Engineer: The starting design is a nanobody against an HTH arsR-type domain-containing protein. How does it sit?

Target sequence: MSNETRRLIRDRIDRDPGIHFRALTRALDLATGQVQYHLRRLDDVTAETVNGRTHYYPPEYDGWERRVIALLRRETARDVVTTLFETDGARPDAVADRLGIARSTLEHHLDGLVEHDVVEKRREAGRVTLELVDPAETARLVRELDPSLPARLTDRFERLVDNLLESPE

Starting nanobody: QVQLVESGGGLVQPGGSLRLSCAASGSISIFNLMGWYRQAPGEQRESVASMNKAGETNYADSVKGRFTISRDNAKNTVALQMNSLKPEDTAVYYCHARLYRSGGRVDYWGQGTQVTVSS

Predicted complex (target, then binder):
């Protein structure tokens, strides 16, 4: 009984990395006390708090990946990152215009993305350009959260993996 | 495909030590997770120790303080140092690697190496 519940919790976290506590309880239709009890007893789950919410991950995600996944669970943040990948950088006004959002809405999401090293603001001659810090790894994580996105987001990453699997030396 | 080959298993007395090694046929730097599982007769396979790309480790509570996972990227190997071995550690130990690709998660397993802790 309780071992079965713990396995269900672990399996859900594996399928939905970065799920926050309340979403986990709703997804499994479990009482908050049950979920808390079992989470404390899972030794292969990592918890990390991002923007006031605790998110749960399988062990393969490192600190940067965990924070990126948490931020990108918001659709607008994913759209910003996807836009910057497709344009290979862009000015903030161009991103806001392309997404059809207010500049203040963009800046709200940028605050988190910059704080956690997902996006950097590059200043040259008083102009600001937004760029992804690690485009390949960010694209991989975006695809894991939303597989419907275009495969081109991961093409560069897939070529690297294929090369390493075929001829590591 | 990726091949994982374990070595270092054997028979040891309680309180003894063994060092397991896992050699990978390709670069281990691409794996999101590498680690060790074990399975005793009649039991489910369980995670023992793991390490992600950043070197963060996880251990089963039953082995904390006694087992240490490490890796050598230059030799493409992952090792499990097992100290203070107990009869309860008797199992087949499997090397495990996990890779995320655009089509999803891929898990690779070795054939396993027997560890027996007995008088």
């Amino acid at each position: 009984m309780s071992n079965e519940t713990r396995r269900l919790i672990r399996d859900r976290i594996d399928r939905d990395p970065g799920i926050h506590f309340r979403a986990l309880t709703r997804a499994l239709d479990l009482a908050t006390g049950q979920v808390q009890y079992h989470l404390r007893r899972l030794d292969d789950v990592t918890a990390e708090t991002v923007n006031g919410r605790t998110h749960y991950y399988p062990p393969e995600y490192d600190g940067w990946e965990r924070r990126v996944i948490a931020l990108l669970r918001r659709e607008t943040a994913r759209d910003v990152v996807t836009t910057l990948f497709e344009t290979d950088g862009a000015r903030p006004d161009a991103v806001a215009d392309r997404l059809g959002i207010a500049r203040s809405t963009l800046e709200h999401h940028l605050d988190g993305l910059v704080e956690h090293d997902v996006v950097e603001k590059r200043r040259e001659a008083g102009r600001v350009t937004l760029e992804l810090v690690d485009p390949a790894e960010t694209a991989r994580l975006v695809r894991e959260l939303d597989p419907s996105l275009p495969a081109r987001l991961t093409d560069r990453f897939e070529r690297l993996v294929d090369n390493l699997l075929e001829s590591p030396e | 495909q990726v091949q994982l080959v374990e070595s270092g298993g054997g028979l040891v007395q309680p309180g003894g030590s063994l060092r397991l090694s896992c050699a990978a046929s390709g670069s281990i730097s691409i794996f999101n997770l590498m680690g060790w599982y074990r399975q005793a007769p009649g039991e489910q396979r369980e995670s023992v120790a793991s390490m992600n790309k950043a070197g963060e480790t996880n251990y089963a509570d039953s082995v904390k303080g006694r087992f240490t996972i490490s890796r050598d990227n230059a030799k493409n190997t992952v090792a499990l140092q097992m100290n203070s071995l107990k009869p309860e550690d008797t199992a087949v130990y499997y090397c495990h690697a996990r890779l995320y690709r655009s089509g999803g998660r891929v898990d690779y397993w070795g054939q396993g190496t027997q560890v027996t802790v007995s008088s």

Analyst: The structures and binding effects here are all computed, not measured. With each chain numbered sequentially, binder Leu33, Asn52 and Tyr100 gather around the target's Pro59–Tyr61 loop. In CDR2, Glu56 pairs with target Arg66. In CDR3, Arg98, Arg101 and Arg105 meet acidic side chains, while CDR1's Ile30 rests on target Leu164 and Leu165.

Engineer: What does L33F + S102Y do?

Analyst: It is predicted to be deleterious. Phe33 covers target Pro59 and Glu60 as leucine does. In CDR3, Tyr102 gives up serine's side-chain hydrogen bond to target Glu158 but bonds to Asp162 and Arg143. These contacts don't explain the decline.

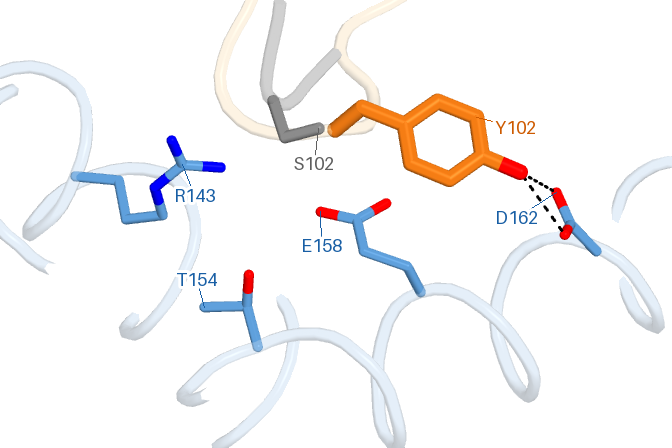
S102Y near target Arg143, Glu158 and Asp162, with the old side chain gray, the new one orange and target residues blue. Only one of the repeated predictions is pictured each time, with dashes for its possible hydrogen bonds; the discussion ignores those that don't recur across predictions.

Engineer: And L33M + S50Y?

Analyst: This variant is predicted to be strongly deleterious, and no reliable pose emerges. Binder Ser50 only grazes target Pro59, so a tyrosine there may crowd the loop, though Met33 could contribute.

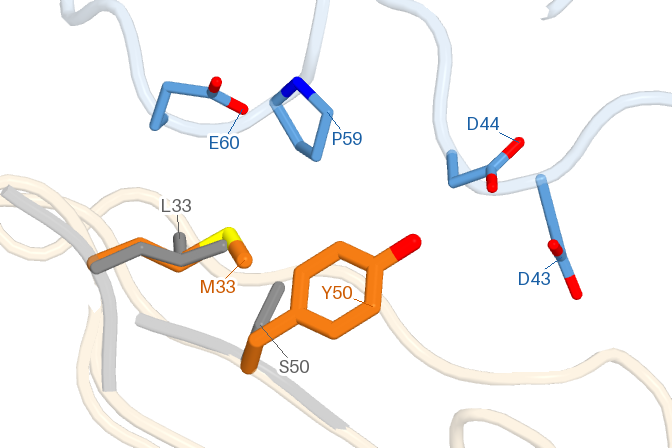
L33M + S50Y beside target Asp43, Asp44, Pro59 and Glu60.

Engineer: How about Y100L + S102F?

Analyst: The pair is predicted to be beneficial and becomes the parent sequence. Leu100 loses tyrosine's hydrogen bond to target Glu60 but packs against Glu60, Tyr61 and Arg140. Phe102 trades hydrogen bonds to Glu158 for packing on target Arg143, Thr154 and Phe157. Burying nonpolar surface may outweigh the lost bonds, but neither substitution is isolated.

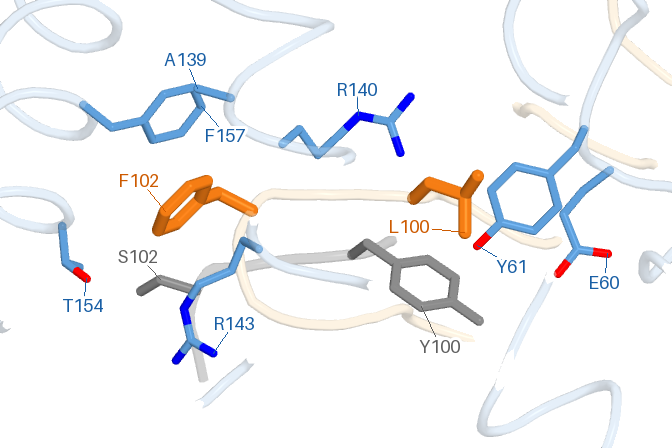
Y100L + S102F among target Glu60, Tyr61, Arg140, Arg143, Thr154 and Phe157.

Engineer: What happens with N32Y + F102V?

Analyst: A strongly deleterious effect is predicted. In CDR1, Tyr32 replaces a marginal contact with packing and a hydrogen bond to target Arg140. Val102 touches only Glu158, leaving phenylalanine's patch. Either change could be responsible.

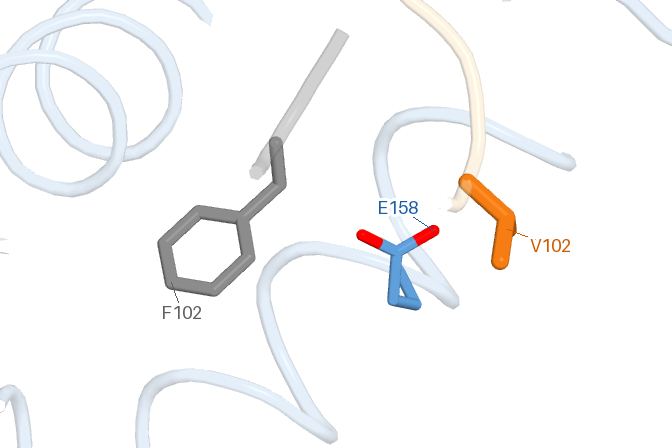
F102V near target Glu158, with the old binder laid onto the new pose.

Engineer: And L100V + R105A?

Analyst: That too is predicted to be strongly deleterious. The shorter Val100 reaches only target Glu60. Ala105 loses arginine's salt bridges to target Asp14 and Glu60 and its hydrogen bond to Tyr61. Both thin out the contacts around the same loop, which plausibly explains the cost.

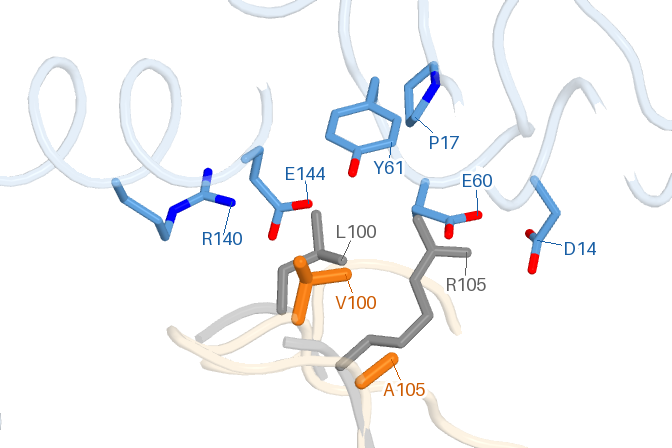
L100V + R105A around target Asp14, Glu60, Tyr61 and Arg140.

Engineer: What about Y59F + F102E?

Analyst: The prediction is neutral, so the parent sequence stays. Binder position 59 hardly meets target Asp43 with either ring. Glu102 leaves target Thr154 and Phe157 but forms a salt bridge with Arg143, which may compensate.

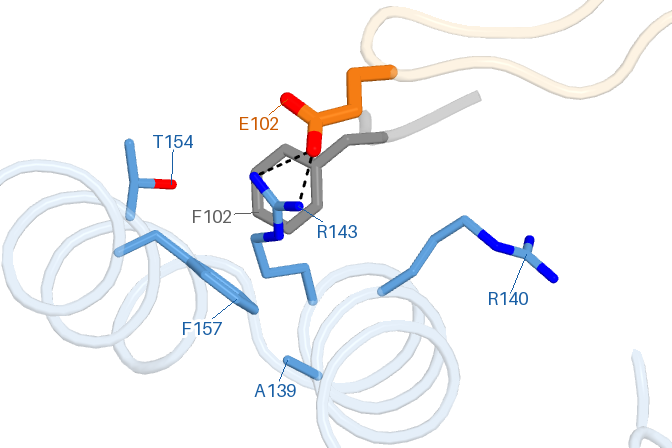
F102E beside target Arg143, Thr154 and Phe157.

Engineer: And S50T + F102D?

Analyst: This is also predicted to be neutral. Thr50, like serine, only brushes target Pro59. Asp102 pairs with target Arg143, again suggesting that a salt bridge can stand in for the ring's packing.

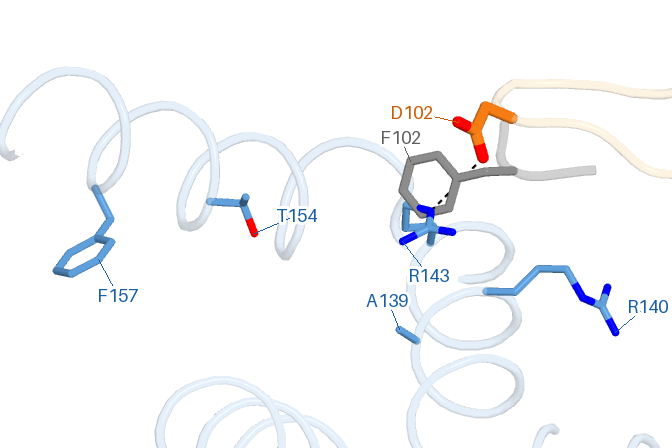
F102D near target Arg143, Thr154 and Phe157.

Engineer: How does L33M + R101D fare?

Analyst: It is predicted to be deleterious. Met33 keeps leucine's contacts. Binder Arg101 has little contact in this parent sequence, and Asp101 has none that lasts. An extra negative charge may suit this acidic surface poorly, but methionine cannot be cleared.

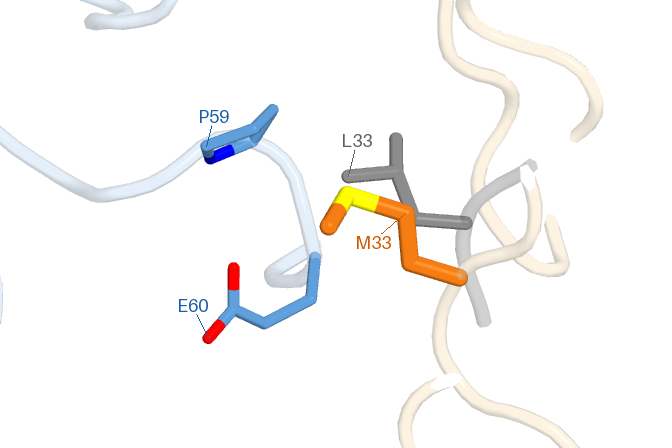
L33M against target Pro59 and Glu60.

Engineer: And L33T + S50T?

Analyst: The variant is predicted to be strongly deleterious, with no dependable pose. Thr50 is tolerated alongside Asp102, so suspicion falls on Thr33 or the combination. A short, polar side chain may cover target Pro59 and Glu60 less well than leucine.

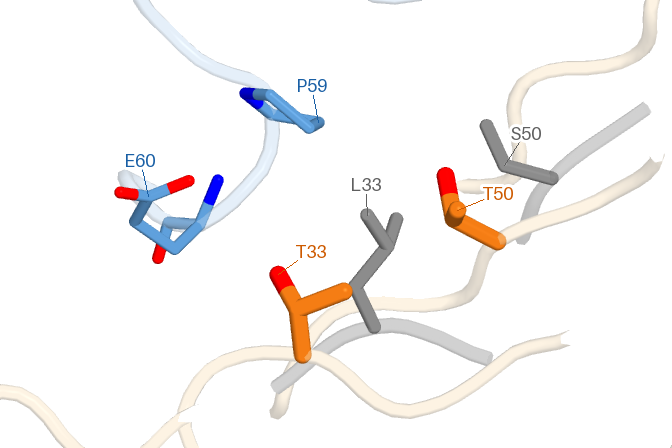
L33T + S50T next to target Pro59 and Glu60.

Engineer: What does L33M + L100G do?

Analyst: Its predicted effect is strongly deleterious. Met33 still meets target Pro59 and Glu60, but Gly100 has no side chain to replace leucine's packing. The pose shifts, and binder Phe102 leaves target Arg143 and Thr154. Leu100 may therefore help seat CDR3.

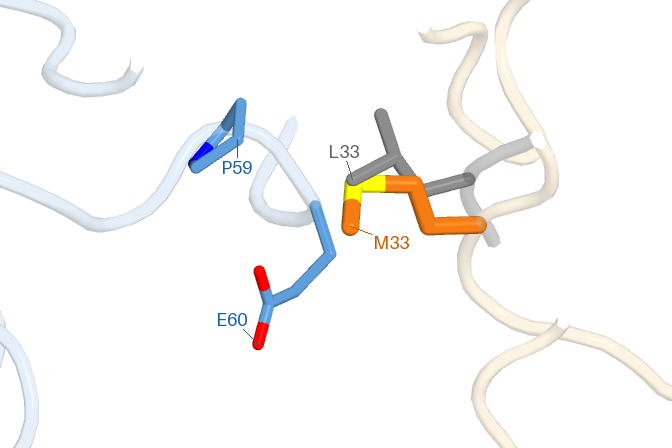
L33M beside target Pro59 and Glu60.

Engineer: What about E56Y + R101I?

Analyst: Together they are predicted to be strongly deleterious, and the pose becomes uncertain. Tyrosine cannot reproduce Glu56's salt bridge to target Arg66, while Ile101 removes a positive charge near acidic target residues. Either loss could matter.

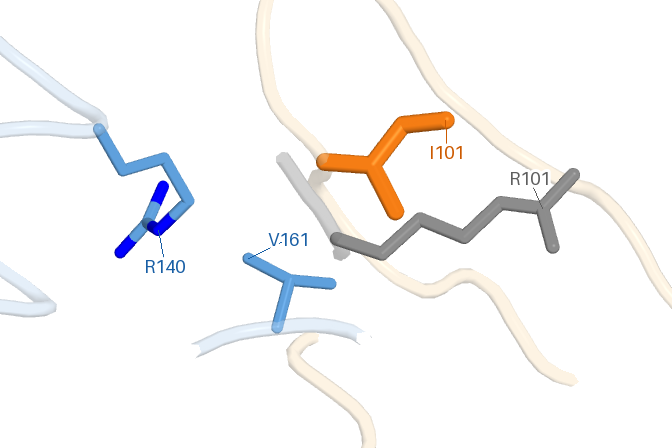
R101I near target Arg140 and Val161.

Engineer: And N32R + F102R?

Analyst: The predicted result is neutral. Arg32 forms a salt bridge with target Glu65, and Arg102 swaps the ring's packing for one with Asp162. They also approach like charges, target Arg140 and Arg143 respectively, and binder Leu100 loses some packing. Gains and losses seem to cancel.

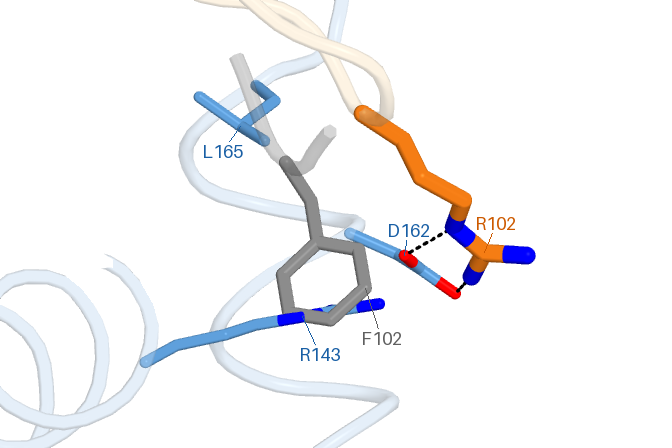
F102R near target Arg143 and Asp162, with the old binder laid onto the new pose.

Engineer: How about R98G + L100Q?

Analyst: That is predicted to be strongly deleterious. Gly98 loses arginine's salt bridges to target Asp14 and Glu60, along with its packing on Glu60. Gln100 hydrogen-bonds to Glu60 but no longer packs on target Tyr61. Reduced packing or a floppier CDR3 could be the cause.

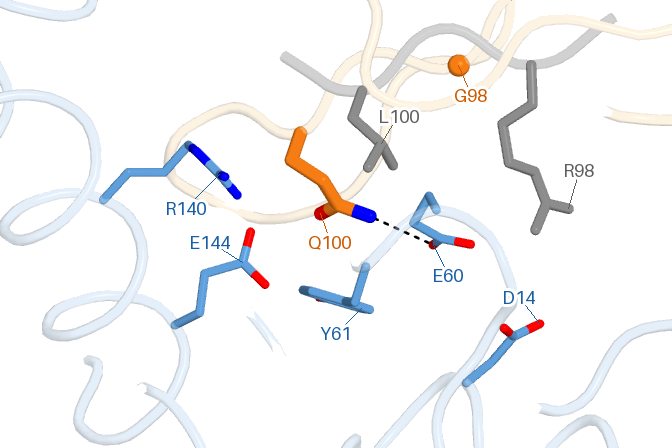
R98G + L100Q around target Asp14, Glu60, Tyr61 and Arg140.

Engineer: And A54G + N58Y?

Analyst: These CDR2 substitutions are predicted to be beneficial and join the parent sequence. Where asparagine hardly reaches the target, Tyr58 packs on Asp44 and Pro59 and hydrogen-bonds to Thr46, using both ring and hydroxyl. Gly54 makes a backbone hydrogen bond to target Asp62, which alanine only skims, and binder Lys53 pairs with target Glu137. The credit cannot be divided.

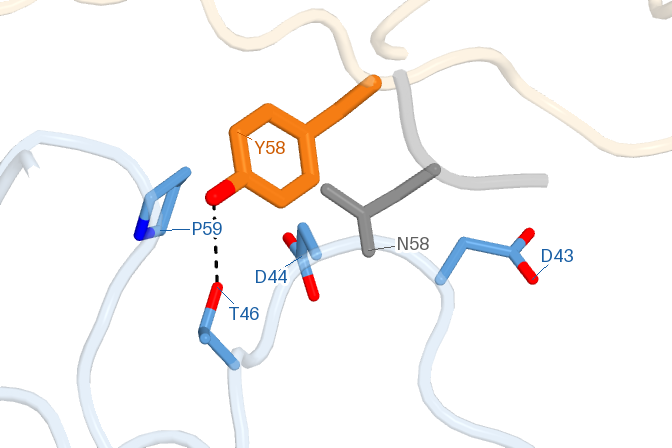
N58Y beside target Asp44, Thr46 and Pro59.

Engineer: What happens with L33F + G103S?

Analyst: The prediction is deleterious. Phe33 retains leucine's partners, and Ser103 makes no steady contact where glycine grazes target Arg143. Neighboring Phe102 loses packing on target Ala139, Arg140 and Phe157, so serine may reshape the loop. Still, both variants carrying Phe33 decline.

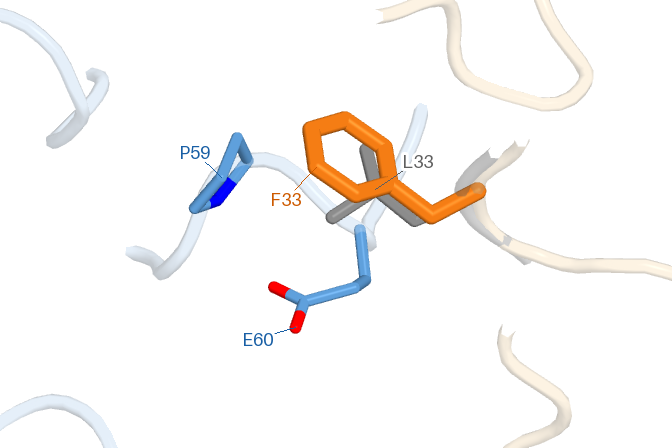
L33F against target Pro59 and Glu60.

Engineer: And L33T + F102W?

Analyst: This pair is predicted to be deleterious. Thr33 still touches target Pro59 and Glu60, but binder Asn52 and Arg105 lose contacts with Glu60. Trp102 keeps much of phenylalanine's patch while missing target Ala139 and Arg140, so the larger ring brings no evident advantage.

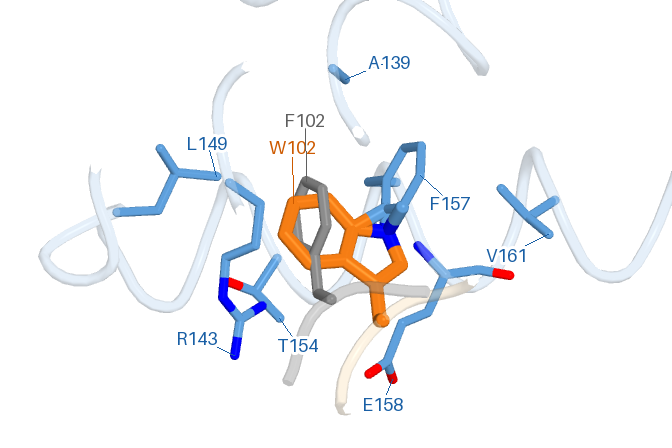
F102W among target Arg143, Leu149, Thr154 and Phe157.

Engineer: What about R98L + F102P?

Analyst: The variant is predicted to be beneficial and is carried forward as the parent sequence. Leu98 packs against target Glu60 in place of a salt bridge, so a charge is apparently dispensable here. Pro102 covers a smaller patch, target Thr154, Phe157 and Glu158, and binder Ser27 gains contact with target Leu164. Proline may stiffen CDR3, but the contacts alone don't explain the gain.

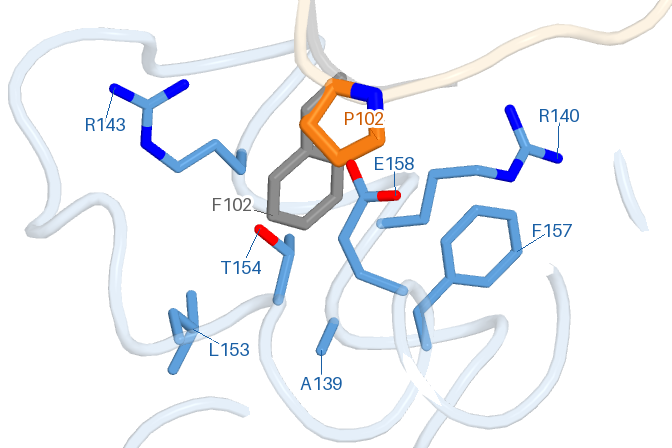
F102P beside target Thr154, Phe157 and Glu158.

Engineer: And E56R + Y58E?

Analyst: It is predicted to be strongly deleterious. Arg56 hydrogen-bonds to target Thr46 but forfeits the Arg66 salt bridge. Glu58 loses tyrosine's packing and hydrogen bond and puts a negative charge near target Asp43. Both changes seem to oppose the local charges.

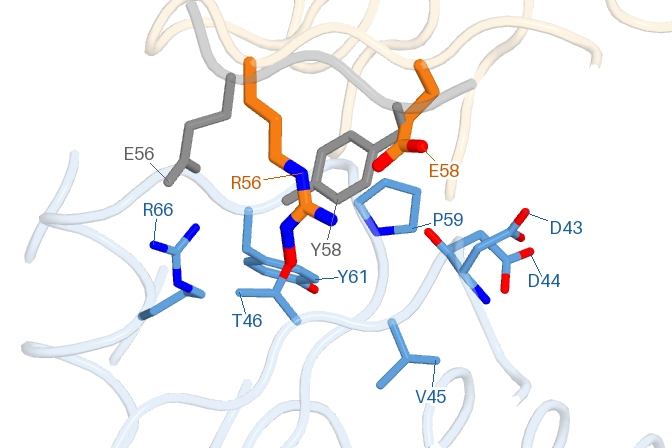
E56R + Y58E around target Asp43, Asp44, Thr46, Pro59 and Arg66.

Engineer: Which design is best overall?

Analyst: The one carrying A54G + N58Y + R98L + Y100L + S102P. It is predicted to bind far better than the start, with a confidently modelled interface.

Final nanobody: QVQLVESGGGLVQPGGSLRLSCAASGSISIFNLMGWYRQAPGEQRESVASMNKGGETYYADSVKGRFTISRDNAKNTVALQMNSLKPEDTAVYYCHALLLRPGGRVDYWGQGTQVTVSS

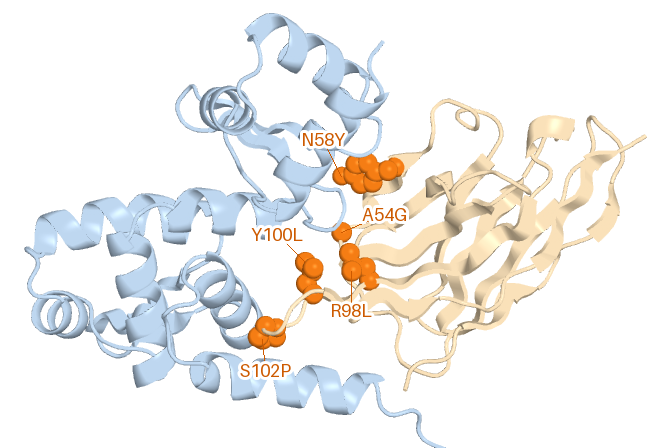
The final complex, with the target pale blue, the binder pale orange and side chains that differ from the start as orange spheres.

Engineer: What does this target want from a binder?

Analyst: The predictions favor nonpolar packing around its Pro59–Tyr61 loop, supplied by binder Leu33, Leu98 and Leu100, with Tyr58 reaching target Asp44 and Thr46 and glycine at 54. Around that center, they favor complementary charges: binder Glu56 against target Arg66, Lys53 against Glu137, Arg105 against Glu60, and Arg101 against Glu158 and Asp162. Binder position 102 accepts varied chemistry, with proline in the best design.

They disfavor replacing Leu33, shrinking Leu100, glycine at 98, bulk at 50, and removing or reversing the charges at 56, 101 and 105. Because the substitutions come in pairs, each of these preferences remains an inference.